The binder covers a mostly helical patch on a bacterial DUF86 domain-containing protein, where the C-terminal helix runs beside a short loop. Exposed leucine and isoleucine side chains share this surface with histidines and several acidic residues. The binder is a 115-residue nanobody, numbered sequentially rather than by an antibody scheme.

Target: MKSIQKKILTVEERIKRLKHLAQTLNSFEAYVSSARDKDVAERNIQVAIESCLDIGKILIAIHHLKEPSDNKGVFMVLAESGIIETALLKFLIPMAGTRNVLVHGYDRIDDALIYGIIQKHLPDFEQFIEQVRSHESLDGE

Starting nanobody: QLQLVESGGGLVQAGGSMRLSCAASRNIGDFAMGWHRQAPGKQRELVAKIYKTGKFYADSVKGRFTISRDNTKNTVYLQMNSLKVEDTAVYYCAAVEVKTGPVYWGQGTQVTVSS

Predicted complex (target, then binder):
Amino acid sequence: MKSIQKKILTVEERIKRLKHLAQTLNSFEAYVSSARDKDVAERNIQVAIESCLDIGKILIAIHHLKEPSDNKGVFMVLAESGIIETALLKFLIPMAGTRNVLVHGYDRIDDALIYGIIQKHLPDFEQFIEQVRSHESLDGE
Amino acid sequence: QLQLVESGGGLVQAGGSMRLSCAASRNIGDFAMGWHRQAPGKQRELVAKIYKTGKFYADSVKGRFTISRDNTKNTVYLQMNSLKVEDTAVYYCAAVEVKTGPVYWGQGTQVTVSS
Repeated sequence: MKSIQKKILTVEERIKRLKHLAQTLNSFEAYVSSARDKDVAERNIQVAIESCLDIGKILIAIHHLKEPSDNKGVFMVLAESGIIETALLKFLIPMAGTRNVLVHGYDRIDDALIYGIIQKHLPDFEQFIEQVRSHESLDGE
Repeated sequence: QLQLVESGGGLVQAGGSMRLSCAASRNIGDFAMGWHRQAPGKQRELVAKIYKTGKFYADSVKGRFTISRDNTKNTVYLQMNSLKVEDTAVYYCAAVEVKTGPVYWGQGTQVTVSS
């Protein structure tokens, strides 16, 4: 199994968990009130973003693309090279910022931001994965 | 189903230019499109691809080849400049519908670069 495929499966599993969580939440107030739900959301989002970054870094290396200076640059290089569409950058660039807050922990993450991701942006993760898969197929991998 | 038909190949002198076309049987707006080539006795290799506005080129052709698309004509182009004998191959158009599909291949067009 190629390392990209393992990372793709990780993203899909974490998105599946987040979809289940989203189906069980009735309101933003219910989300904010549940330490368990917040822990589940934050951890699964963090892992999904990190796996997307790892996929991007692997693709940059194997295709000899321009080396980015930071995590936002990883996604920008993928779009410039046609691995993903530019329209996904509106989602992906803020996700690099969200990962930094989740990892470093100096400030509490905005609960409204995390709730918004699980309610509105899980399809954007799926679009990233589908576009990566399609370009792997076209490349002959 | 998607059918792809390449045209524009032929014989060209080293240093010359050639433009390949790939006509698709239906709208290609949701497709990632690519050009591959296969030289005698070698494996097929990706040369260039385009998806929306993003483009990729193999190292061996960067700066010499340009991929483009015209969605109103359902056509993808490969402009090949500064051609080398090493560019001699059968060139194939390929497409995948993002989300859903298998890779579709054209029949290929021969490009021969003479010294």

All structures here are computed, and every statement about binding comes from assessing those modelled interfaces, with nothing measured.

At the start, the nanobody's CDR2 lies across the target's G82–E85 loop, while CDR3 follows the helix from E130 to L138. Binder residues H36, K49 and V96 gather around target L138. Each variant is compared with the reference, the best design so far.

## Variant 1: K52G

If you make K52G in this binder, predicted binding goes down. The CDR2 lysine rests against target E85, and with glycine the nanobody has no reliable placement. Losing a positive charge near the glutamate may matter, as may loosening the loop.

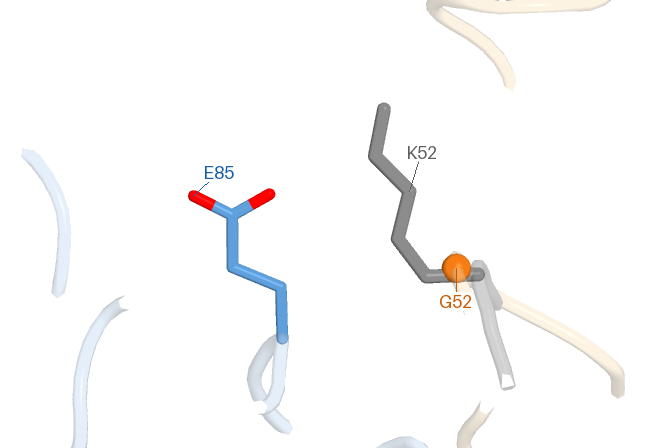
K52G beside target E85, with the old side chain gray, the new one orange and target residues blue, as in all the close-ups. The close-ups each come from a single predicted structure, whose polar contacts are dashed; only those that persist from model to model count as bonds in the text.

## Variant 2: K55R

For the K55R variant, we'd expect stronger binding than the reference's. K55, in CDR2, makes a backbone-to-backbone hydrogen bond with target E80, whereas arginine only grazes E80, S81 and G82. Meanwhile, binder K49 gains a hydrogen bond to the G82 backbone, so the benefit may be indirect. K55R is carried forward.

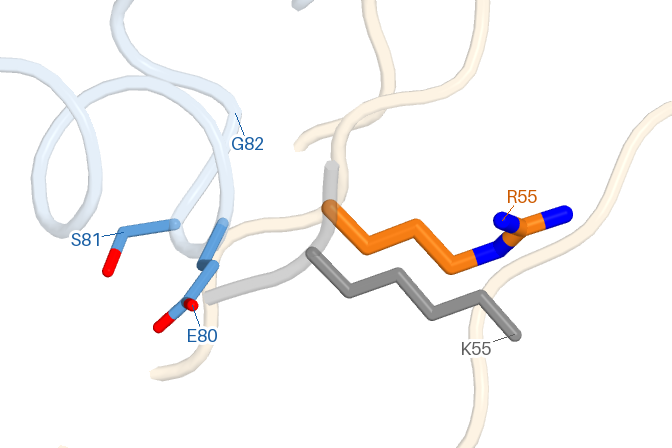
K55R with target E80, S81 and G82.

## Variant 3: K49H

Swapped into the reference, K49H severely impairs predicted binding. K49, at the start of CDR2, links the target's loop and helix, hydrogen bonding to the G82 backbone and H135 while leaning on L138. The variant finds no convincing binding position, probably because histidine lacks the reach and flexibility to span those partners.

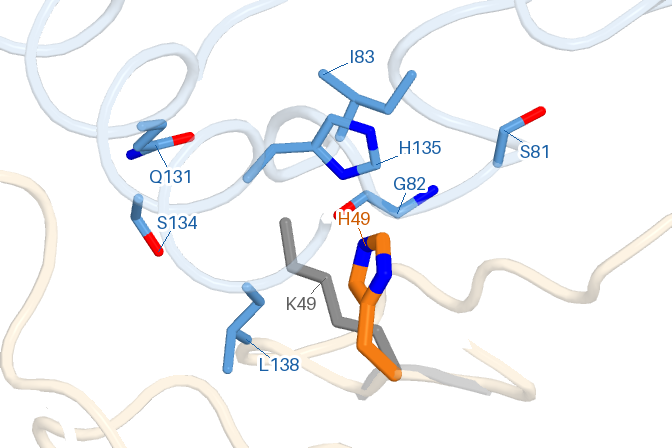
K49H laid onto the reference pose, with target S81, G82, I83, H135 and L138 among the residues drawn.

## Variant 4: K52Y

Once K52Y is in the sequence, affinity is predicted to be much lower. The lysine's contact with target E85 gives way to a complex too uncertain to interpret. Since both glycine and a large aromatic do worse, a flexible, positive side chain seems to suit this acidic neighbourhood.

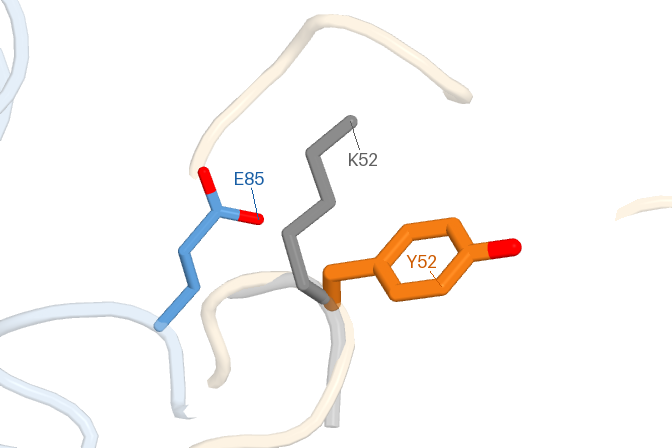
K52Y overlaid on the reference pose, next to target E85.

## Variant 5: V98P

Make V98P in CDR3, and computed binding goes up. Valine touches target E130, Q131 and S134, while proline keeps only E130. The gains lie elsewhere: binder L46 meets L138, K49 hydrogen bonds to the I83 backbone, and Y51 hydrogen bonds to E130, although binder D59 loses its bond to target H64. Proline may restrain CDR3 in a shape that seats the whole face better. The reference now carries K55R + V98P.

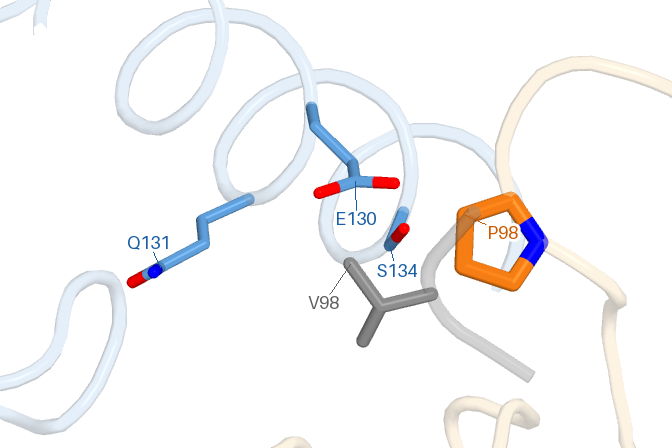
V98P with target E130, Q131 and S134.

## Variant 6: Y51L

With Y51L, we'd expect binding to be far weaker than the reference's. This CDR2 tyrosine hydrogen bonds to target E130 and lies along E130, Q131 and S134. Leucine leaves the docking unresolved, plausibly because it is shorter and has no hydroxyl to hold the helix in this arrangement.

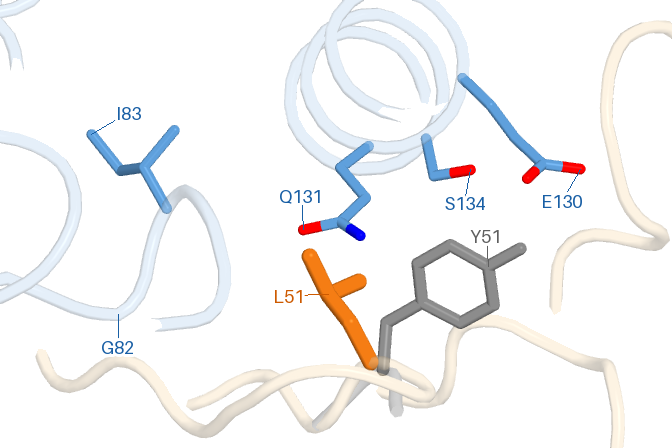
Y51L laid onto the reference pose, with target G82, I83, E130, Q131 and S134.

## Variant 7: P98R

Introduced into the reference, P98R sharply weakens modelled binding. Proline sits against target E130, so arginine might seem to offer a salt bridge, but no dependable complex emerges. Proline's compactness or backbone restraint may count for more here than complementary charge.

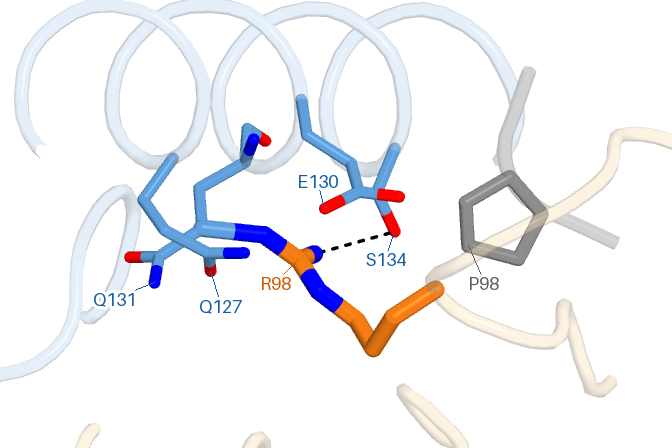
P98R with target Q127, E130, Q131 and S134.

## Variant 8: A94L

With A94L in place, predicted affinity is much lower. A94, at the base of CDR3, just brushes target L138. Leucine could in principle extend that hydrophobic contact, yet the variant cannot be placed with confidence. It probably takes up room that L138 needs.

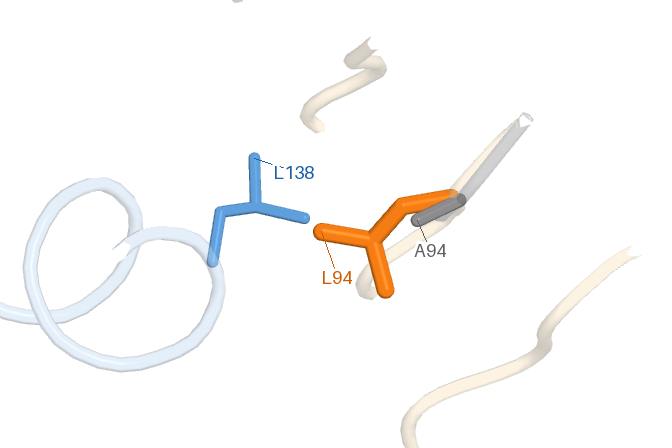
A94L overlaid on the reference pose, near target L138.

## Variant 9: G54A

If you make G54A in CDR2, predicted binding rises. Glycine hardly reaches target G82 and E85, whereas alanine settles against G82, I84 and E85. Binder T53 also gains contact with E85, while K52 loses contact with Q131. The methyl group seems to fill a small gap and may steady the turn. G54A joins the reference.

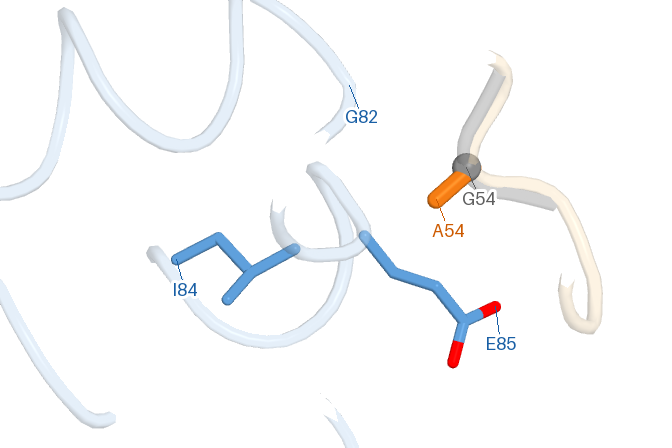
G54A with target G82, I84 and E85.

## Variant 10: Y51L

For Y51L, now alongside A54, we'd expect stronger binding than the reference's. Tyrosine's hydrogen bond to target E130 goes, and leucine nestles against I84, E85 and Q131. The backbones of binder K52 and A54 gain hydrogen bonds to E85. In exchange, K52 and T53 lose their packing against E85, and K52 loses a hydrogen bond to target Q127.

Only G54A separates this sequence from variant 6, so the effect of leucine depends on position 54. Alanine may favor a CDR2 arrangement that leans on the target's loop and no longer needs tyrosine's hold on the helix. Y51L is kept.

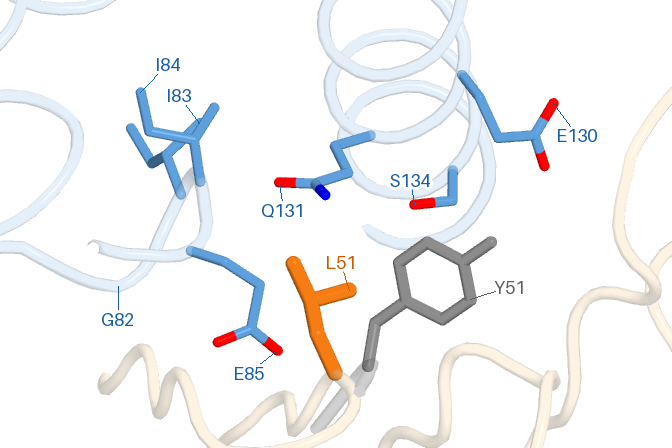
Y51L with target G82 through E85, E130, Q131 and S134.

## Variant 11: A94W

Swapped into the reference, A94W greatly impairs computed binding. Alanine still makes only glancing contact with target L138, and tryptophan yields no trustworthy pose. As with leucine here, crowding is the likely cause: a light contact need not mean there is space to fill.

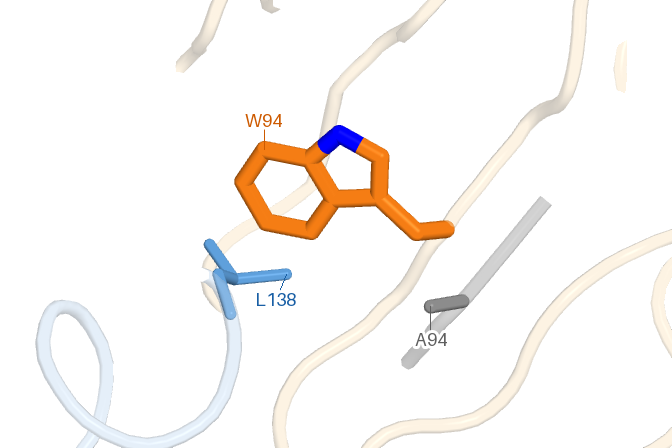
A94W beside target L138.

## Variant 12: K49V

Once K49V is in, expected affinity drops steeply. The lysine now hydrogen bonds to target H135 and the backbones of G82 and I83, and lies against H135 and L138. Valine's short, nonpolar side chain can make none of those bonds, and the binding position becomes uncertain. Together with K49H, this suggests a need for a long side chain tipped with a hydrogen bond donor.

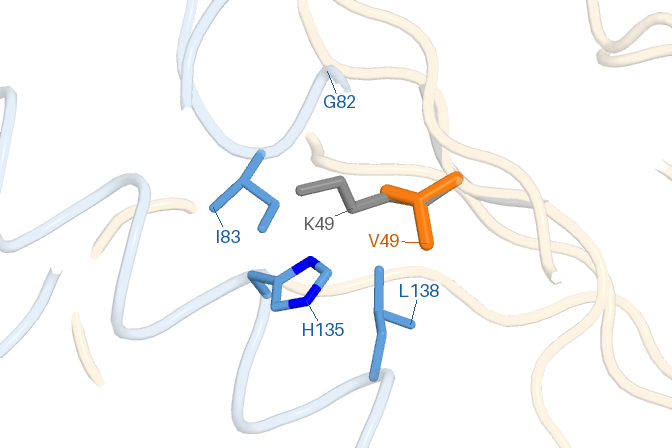
K49V laid onto the reference pose, with target G82, I83, H135 and L138.

## Variant 13: A54L

Make A54L, and predicted binding falls a long way. Alanine fits against target G82 and E85, with its backbone hydrogen bonded to E85. Leucine gives no well-defined complex. The space apparently takes a methyl group, while a bulky branch may push the turn off the target's loop.

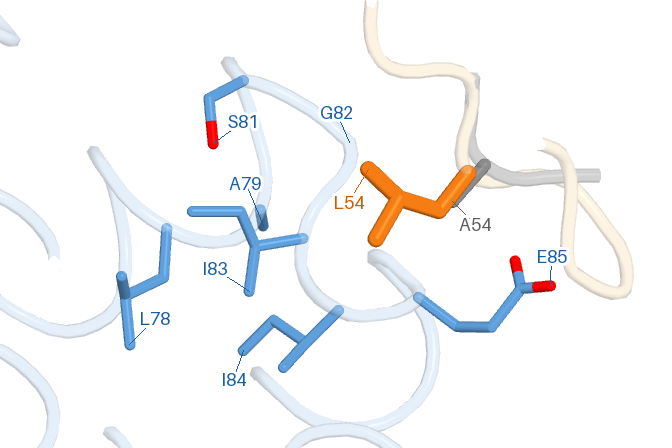
A54L overlaid on the reference pose, with target L78, A79 and S81 through E85.

## Variant 14: R55Q

For R55Q, we'd expect binding about on par with the reference's. Arginine and glutamine both merely skim target S81 and G82, which suggests that the earlier gain from K55R does not rest on a contact specific to arginine. The reference retains R55.

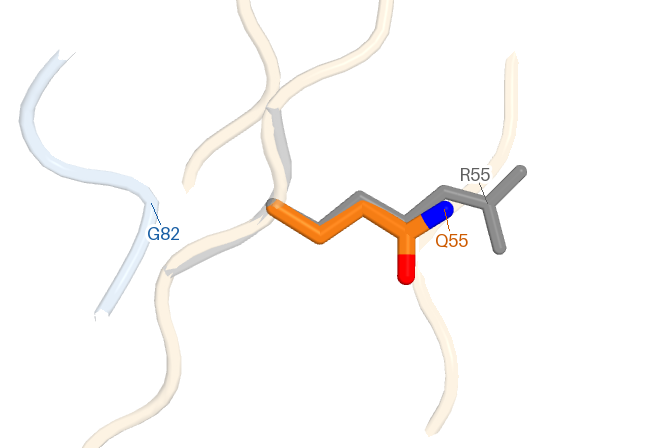
R55Q beside target G82.

## Variant 15: K52H

Put into the reference, K52H strongly reduces modelled binding. Histidine touches target E85, but the backbone hydrogen bond from position 52 is gone. Binder T53 also loses a hydrogen bond to E85, and L51 comes away from I84 and E85. Although K52 bonds through its backbone, its side chain appears to help keep the turn in register.

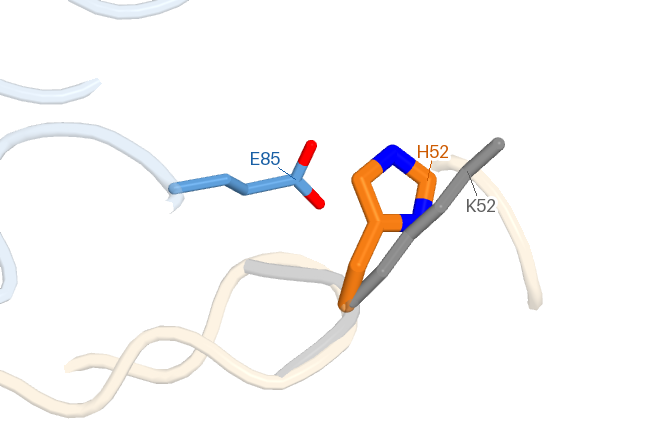
K52H beside target E85.

## Variant 16: G34Y

With G34Y in the sequence, predicted affinity is far lower. G34, in CDR1, lies just within reach of target L138, and tyrosine leaves no credible docking. As at position 94, added bulk probably obstructs the hollow that receives L138.

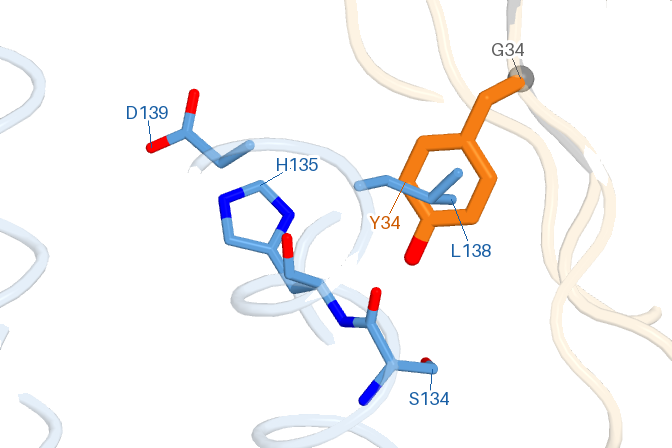
G34Y laid onto the reference pose, with target S134, H135, L138 and D139.

## What this target wants

The best design is variant 10, Y51L + G54A + K55R + V98P. It is predicted to bind far better than the starting nanobody, and its interface is modelled with confidence.

Final nanobody: QLQLVESGGGLVQAGGSMRLSCAASRNIGDFAMGWHRQAPGKQRELVAKILKTARFYADSVKGRFTISRDNTKNTVYLQMNSLKVEDTAVYYCAAVEPKTGPVYWGQGTQVTVSS

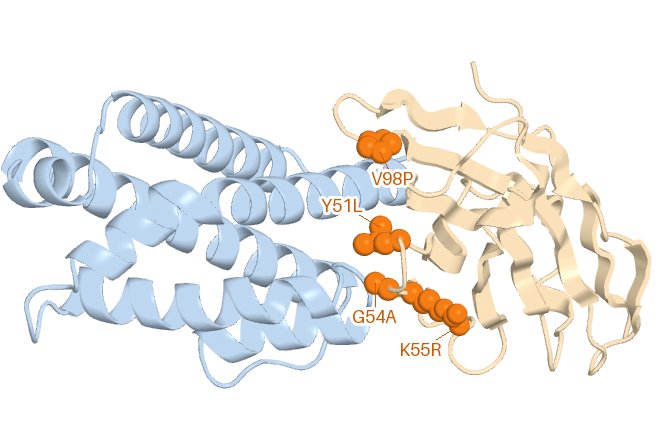
The final complex, with the target pale blue, the binder pale orange and side chains that differ from the start as orange spheres.

The predictions favor a binder that holds the target's loop and C-terminal helix together. Binder K49 bridges them, hydrogen bonding to the G82 and I83 backbones and to H135, while the aromatic F56 covers the same residues and target H63. The CDR2 backbone from 52 to 54 hydrogen bonds to target E85. That turn does best with lysine at 52, alanine at 54 and, given that alanine, leucine at 51.

Along the helix, binder H36, L46, K49 and V96 surround target L138, and proline is the preferred residue of those tried at 98. Position 55 is peripheral and accepts arginine or glutamine. The models argue against shortening K49, replacing K52, or putting bulky side chains at 34, 54 or 94.